# Mutating a nanobody against a MerR family regulator

The target is a MerR family DNA-binding transcriptional regulator from Bacillota, possibly just one domain of it.

Target sequence: MEIRKTKEEIFIVLYKVKEIADMAGVSVRTLHHYDKIGLLKPNEVNESGYRFYTLESLEKLQQILFFKELDFNLHEIKEMIEKSDFDRKEALKDQKKLLEKN

Starting nanobody (VHH) sequence: EVQLVESGGGLVQAGESLRLSCAASGSTFRIYLMGWYRQPPGKQREGVAAIDNNDRTGYAESVKGRFAISKANAKNTVYLQMNSLRPEDTAVYYCKVKQLFASYWGQGTQVTVSS

Modelled complex:
């Protein structure tokens, strides 16, 4: 909802789920599903149950959507997000070859 | 890559005002957050003010009501209006911008407030 200063003396922006969904071009339902399966968790949930995300969440979401556009399934995407940059590059090369054969 | 150029610092007396500017150039696509930080003598760097791409603002408690952040989107420039300056506002002031995958800092401008 607003800009917040952390204890590390840096500013962050907290976004509501609708704001993140609109910025990324996905539905709120998609973000709730990603939360449920552990693919993309909100930064915090308030006492009323509203989910809040950061710009880092948007960054991760854009990576998820990019991999989804390359026909990775959600299990594969979750594993790729947890891998090192090297392993991700190798997986993308393999997926690119598979898509080109079709 | 983004280059940041700060200006407007200087020496002033307590109670006076200064306006800092920070112009961003280069690959300025999708700047989500622009802000000012300061490093007082002998202290760690601290956030002063920030503004996002929806014009929401945030301020350190010590500057609320005295400082105002604004931006000119067409110029990729952020401003810090500093009113009612106090000696404890003396610091090197740094501009920061955040894009989705990168953050950039200016080199800093000195603000000195004498009593």
């Amino acid at each position: 909802m607003e800009i917040r200063k952390t204890k590390e003396e840096i500013f962050i922006v907290l976004y509501k789920v609708k704001e993140i969904a609109d910025m990324a071009g996905v539905s709120v339902r998609t973000l709730h599903h990603y939360d449920k399966i552990g693919l993309l968790k909100p930064n915090e949930v308030n006492e009323s149950g509203y989910r809040f995300y950061t710009l880092e969440s948007l960054e991760k979401l854009q990576q998820i959507l990019f991999f989804k556009e390359l026909d990775f399934n959600l299990h594969e995407i979750k594993e790729m997000i947890e891998k090192s940059d090297f392993d991700r590059k190798e997986a993308l090369k393999d997926q690119k070859k598979l898509l080109e054969k079709n | 890559e983004v280059q940041l150029v700060e200006s407007g610092g200087g020496l002033v007396q307590a109670g006076e005002s200064l306006r800092l500017s920070c112009a961003a150039s280069g690959s300025t696509f999708r700047i989500y957050l622009m802000g000012w930080y300061r490093q007082p003598p002998g202290k760690q760097r601290e956030g002063v003010a920030a503004i996002d791409n929806n014009d929401r603002t945030g301020y350190a408690e010590s500057v609320k009501g005295r400082f105002a952040i604004s931006k000119a989107n067409a110029k990729n420039t952020v401003y810090l209006q500093m009113n009612s300056l106090r000696p404890e506002d003396t610091a090197v002031y740094y501009c920061k911008v955040k894009q989705l995958f990168a953050s950039y800092w200016g080199q800093g401008t000195q603000v000195t407030v004498s009593s």

Residues are numbered sequentially along each chain, not by an antibody scheme. All structures and binding outcomes here are computed predictions, and none comes from an experiment.

The site has two parts. The target's strands present I3, E9, I10, F11 and V13 to the nanobody's L33 in CDR1, its CDR2 and its framework. The target's helices present L55, L58 and E59 to CDR1 and CDR3, and E19 to CDR2. Each variant is compared with the working design, the best so far, and all mutations are in the nanobody.

## G58→A

What does an added methyl group do at this CDR2 position?

Result: The variant ranks worse. G58 only grazes the target's I3 and F11, and with alanine the model finds no reliable pose. Space may be tight here, or the backbone may need glycine's flexibility.

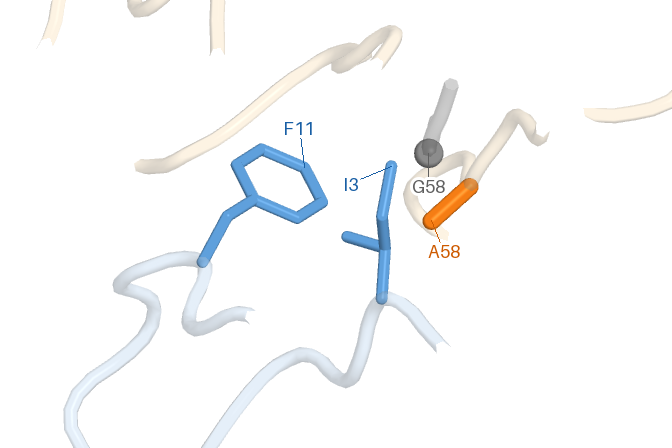
G58→A near the target's I3 and F11, with the old side chain gray, the new one orange and target residues blue. These views use one predicted model apiece and draw its polar contacts as dashes; the description keeps to bonds found in a majority of the models.

## L33→V and A50→K

What follows from a shorter side chain in CDR1 and a long, charged one in CDR2?

Result: Computed binding goes down sharply. L33 lies against the target's I3, F11 and V13, and A50 against I3 and F11, but the variant has no dependable placement. Valine may fall short of this hydrophobic patch, or lysine may bury a charge in it.

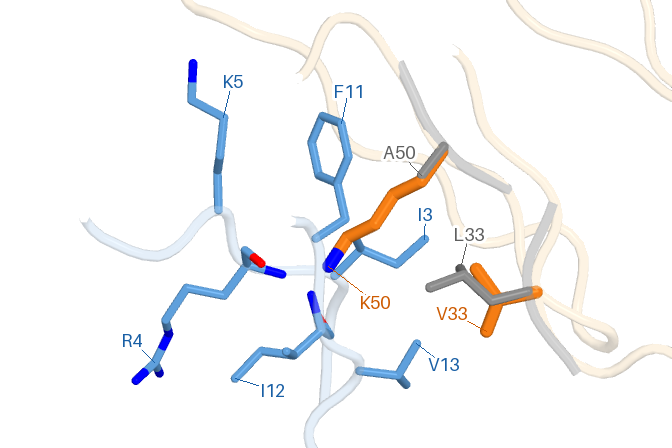
L33→V and A50→K, overlaid on the earlier pose, with the target's I3, F11 and V13.

## R56→F and G58→W

How does CDR2 respond to two new aromatic rings?

Result: The predicted effect is strongly negative, and the docking becomes uncertain. Phenylalanine cannot reproduce R56's salt bridge with the target's E19, while tryptophan adds bulk beside I3 and F11. Either could be responsible.

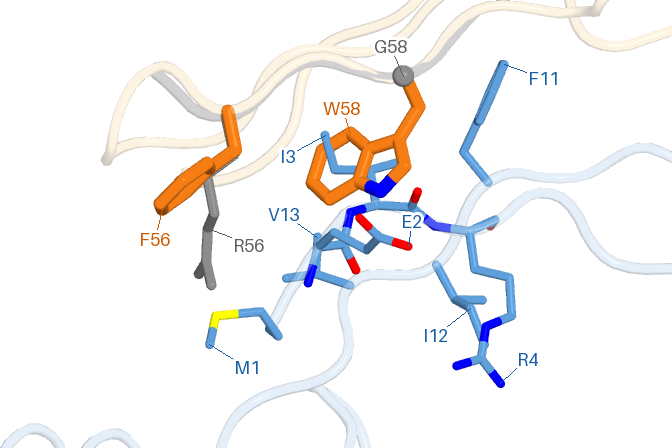
R56→F and G58→W, overlaid on the earlier pose, with the target's M1, I3 and F11.

## D52→W and L100→F

What happens with larger side chains on both parts of the site?

Result: The pair ranks far worse, with no trustworthy pose. In the working design, D52 rests on the target's I3, and L100 in CDR3 on L55, L58 and E59. One or both rings may be too large for these contacts.

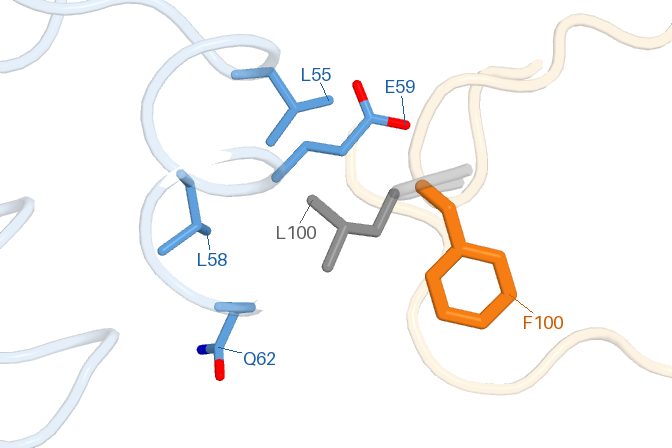
L100→F, overlaid on the earlier pose, with the target's L55, L58, E59 and Q62.

## N53→I

Does it matter whether this CDR2 residue is polar or hydrophobic?

Result: The ranking is about the same, so the working design stays. N53 brushes the target's Y15, whereas isoleucine makes no consistent contact, and the nanobody's L33 loses touch with I3. Neither contact seems to count for much here.

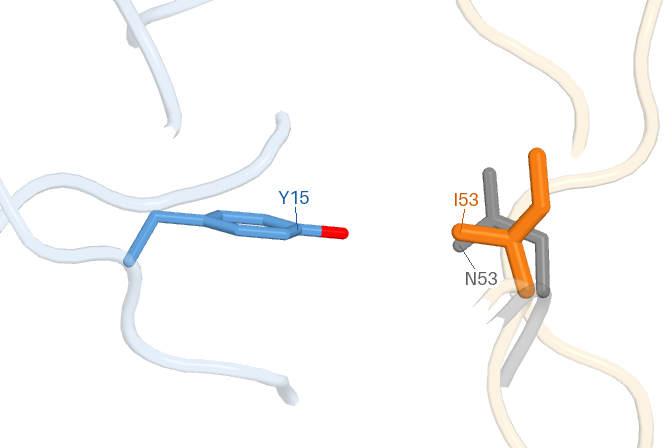
N53→I beside the target's Y15.

## D52→Y and Y59→F

What comes of adding a ring at one CDR2 position and removing a hydroxyl at another?

Result: This is computed to be highly unfavorable. D52 sits against the target's I3 and Y59 skims F11, but the variant cannot be placed with confidence. Bulk at 52 is a suspect again, though it is never tested alone.

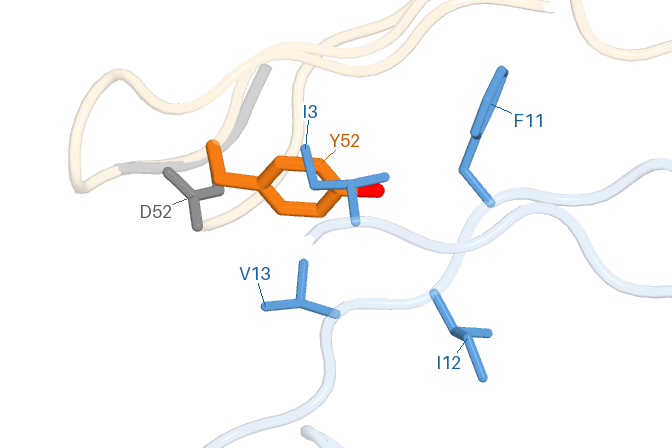
D52→Y, overlaid on the earlier pose, with the target's I3, F11 and V13.

## I51→P

What does proline do near the start of CDR2?

Result: The variant ranks much worse and has no convincing pose. I51 hardly meets the target's I3, so lost packing explains little. Proline lacks an amide hydrogen and restricts the backbone, which may distort the segment carrying A50 and D52.

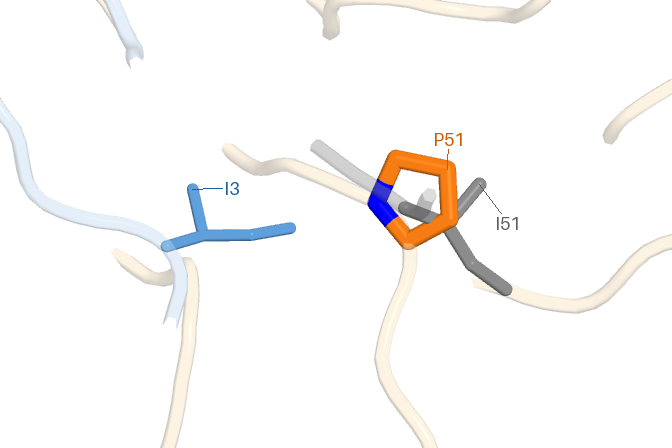
I51→P, overlaid on the earlier pose, with the target's I3.

## L33→N

How does a polar side chain of similar size compare with leucine?

Result: Computed binding falls steeply, and no reliable pose emerges. This single mutation isolates position 33. The target's I3, F11 and V13 offer nonpolar side chains, so asparagine would probably shed water without gaining replacement hydrogen bonds.

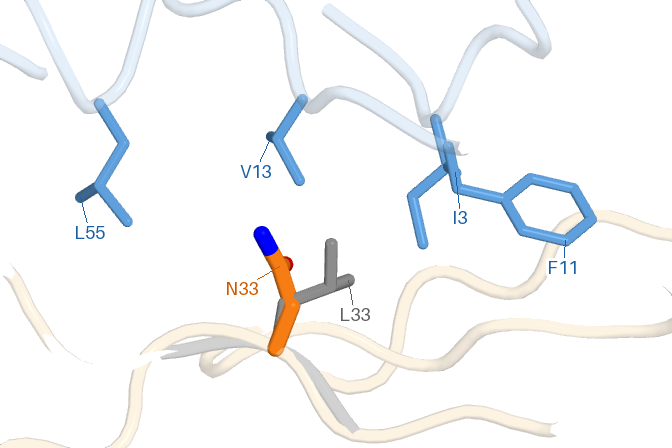
L33→N, overlaid on the earlier pose, with the target's I3, F11 and V13.

## A50→R

What is the effect of arginine in place of this alanine?

Result: It is strongly negative in the prediction, and the placement is uncertain. A50's methyl group fits against the target's I3 and F11. Arginine, like lysine earlier, is probably too long, too polar or both.

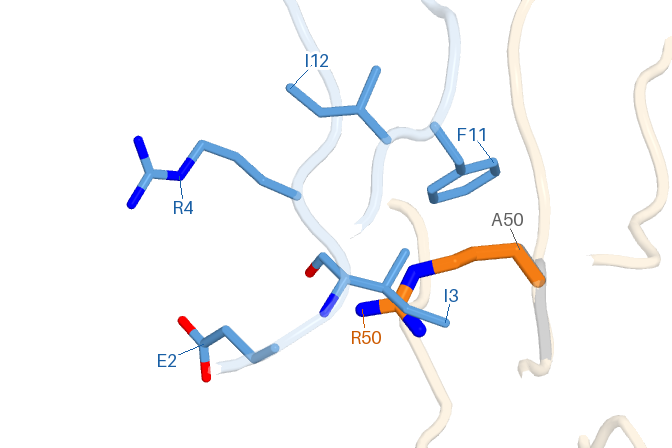
A50→R, overlaid on the earlier pose, with the target's I3 and F11.

## N53→A

What happens when position 53 is trimmed to a methyl group?

Result: The variant ranks better and becomes the working design. Alanine gives up the faint touch on the target's Y15 and makes no lasting contact of its own. Elsewhere, L33 gains the target's I12, G47 gains a backbone hydrogen bond to E9, and A50 leaves I3. The nanobody's E46 is also no longer close to the like-charged E9. The benefit may therefore be indirect, through a small shift in the fit.

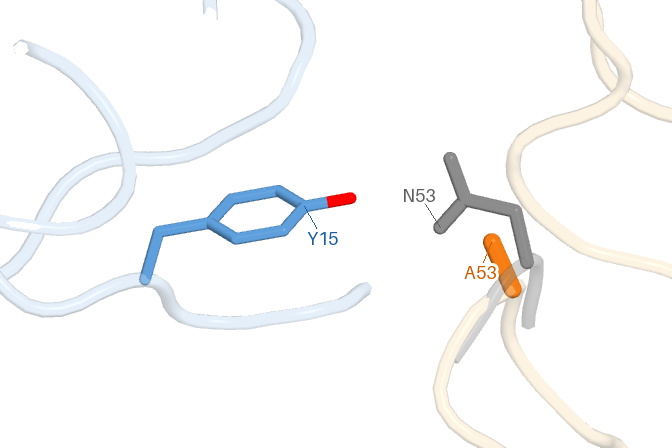
N53→A beside the target's Y15.

## L33→N and A50→M

How does asparagine at 33 fare alongside a flexible hydrophobic residue at 50?

Result: The combination is computed to be very unfavorable, with no dependable pose. In the working design, L33 covers the target's F11, I12 and V13, and A50 meets F11. L33→N alone was already damaging, so this shows only that methionine does not rescue it.

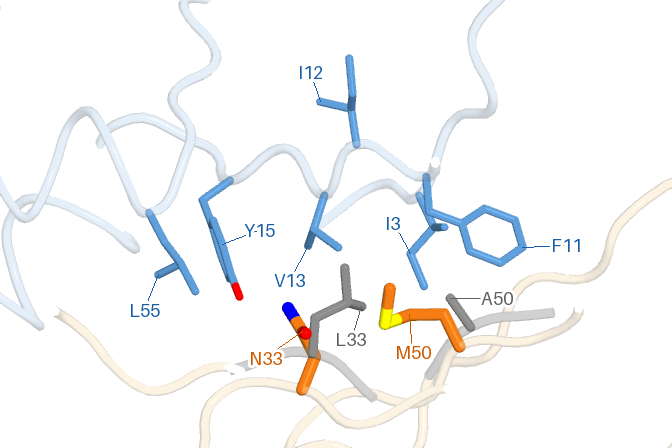
L33→N and A50→M with the target's F11, I12 and V13.

## N54→F and K98→E

What do a ring in CDR2 and a charge reversal in CDR3 do together?

Result: Computed binding goes up, and both mutations are carried forward. N54 has no stable target contact, while F54 just reaches Y15. K98 lies against the target's L55, whereas E98 only grazes L55 and F11. Nearby, L100 gains packing on L55 and F101 gains a backbone hydrogen bond to E59. The new ring or a resettled CDR3 could explain the gain.

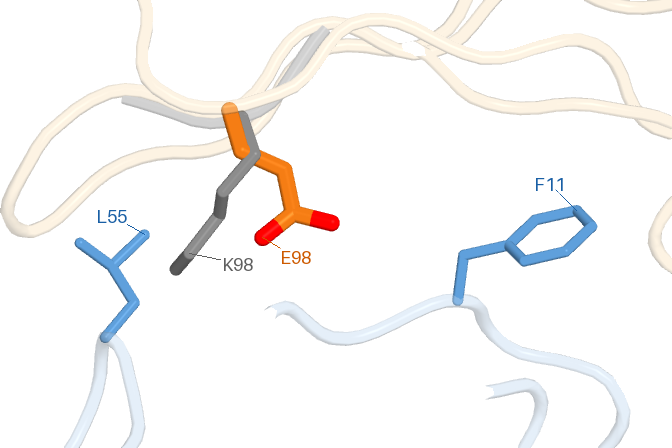
K98→E with the target's F11 and L55.

## A53→I and Y59→G

What follows when one CDR2 residue grows and another loses its side chain?

Result: The predicted effect is positive, and this becomes the working design. Position 53 has no regular target contact before or after, and position 59 still only skims F11, so the contacts do not explain the gain. Isoleucine at 53 was neutral earlier, but in a different background, so neither mutation can take the credit.

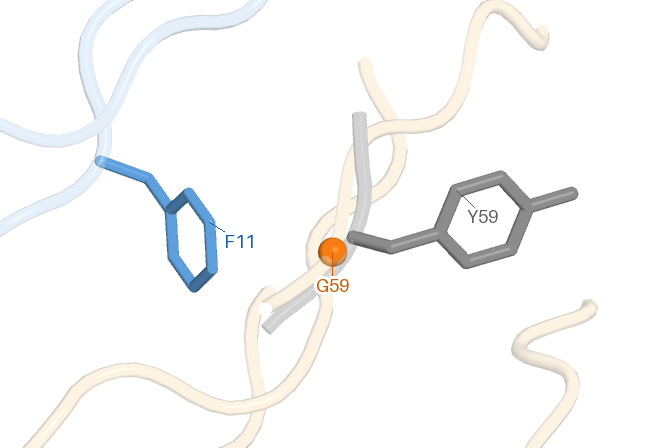
Y59→G near the target's F11.

## Y32→F

Does the hydroxyl on this CDR1 ring matter?

Result: Computed binding is essentially unchanged, and the working design keeps tyrosine. Both rings lie against the target's M23, L55 and L58, which suggests that the ring does the work on this hydrophobic surface.

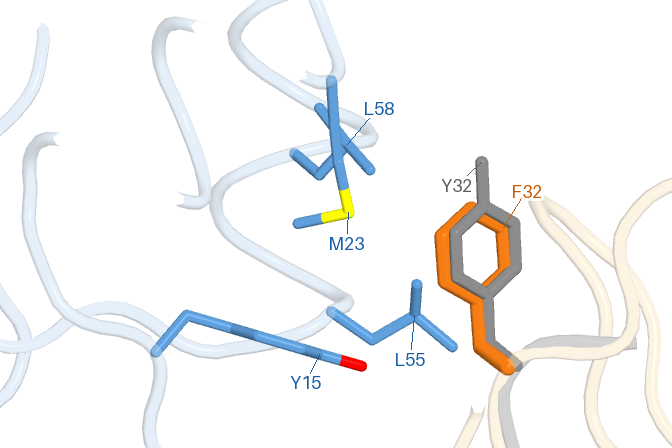
Y32→F with the target's M23, L55 and L58.

## F29→H and F54→T

What happens when two phenylalanines become more polar?

Result: The variant ranks worse. Position 29 makes no sustained target contact with either residue. F54 by now packs against the target's Y15, and threonine loses that contact. This is a plausible cause, although H29 could also alter the shape of CDR1.

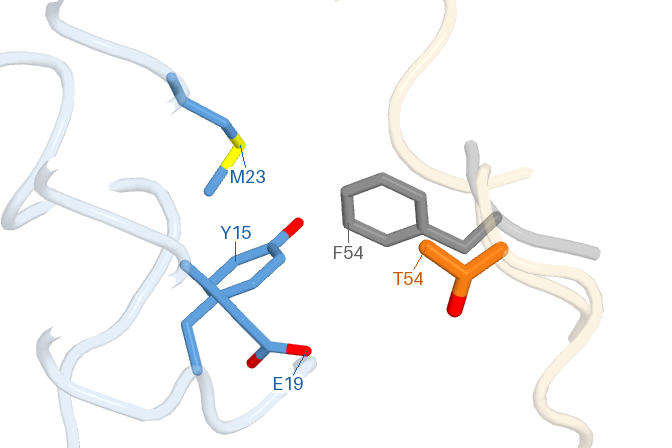
F54→T with the target's Y15, E19 and M23.

## Y32→M and L100→Q

How does the helical surface take a flexible chain at 32 and an amide at 100?

Result: Computed binding goes down a long way. Of the target's M23, L55 and L58, M32 keeps only L55. Of L55, L58 and E59, Q100 keeps only L58. D52 also loses the target's V13, and F101 loses its hydrogen bond to E59. Thinner hydrophobic coverage is the likely cause, but the share of each mutation is unknown.

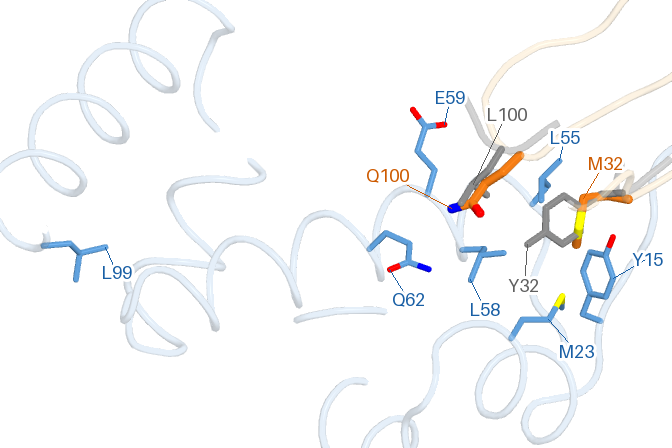
L100→Q and Y32→M with the target's M23, L55, L58 and E59.

## G58→F

What does a phenyl ring do at position 58?

Result: It is computed to be unfavorable. Where glycine grazes the target's I3 and F11, phenylalanine packs against R4 and F11. However, L33 loses F11, and G47 loses its backbone hydrogen bonds to K5 and E9. The new contacts seem to displace more valuable ones.

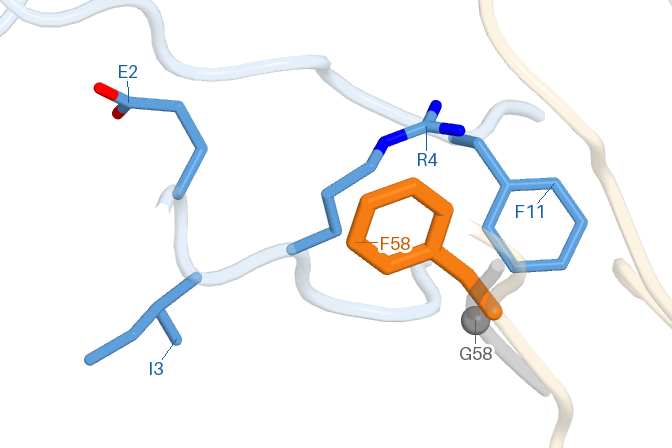
G58→F with the target's I3, R4 and F11.

## The final design

The best design comes from the A53→I and Y59→G variant. It carries N53→I, N54→F, Y59→G and K98→E and ranks far better than the start, with a predicted interface of moderate confidence.

Final sequence: EVQLVESGGGLVQAGESLRLSCAASGSTFRIYLMGWYRQPPGKQREGVAAIDIFDRTGGAESVKGRFAISKANAKNTVYLQMNSLRPEDTAVYYCKVEQLFASYWGQGTQVTVSS

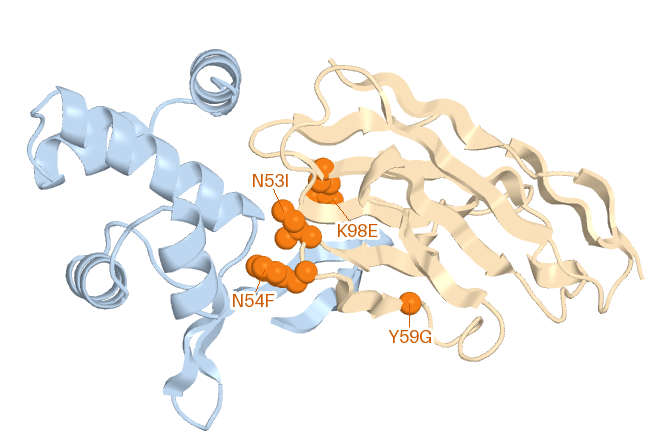
The final complex, with the target pale blue, the nanobody pale orange and side chains that differ from the start as orange spheres.

## What this target wants

On the target's strands, the predictions favor a close hydrophobic fit around F11 and V13, with leucine at nanobody position 33 and a small alanine at 50. Framework residues Y37 and G47 hydrogen bond to the target's backbone at F11 and E9, though neither is varied here. Nearby, F54 offers a ring to the target's Y15, and R56 a positive charge to E19.

On the helices, the predictions favor an aromatic ring at 32 and leucine at 100, covering the target's L55 and L58. The nanobody's F101, also never varied, reaches E59, Q62, L92, Q95, K96 and L99.

The predictions disfavor asparagine at 33, arginine at 50, proline at 51 and every tested replacement of G58. Large rings at 52 also look risky, although that evidence comes only from paired mutations.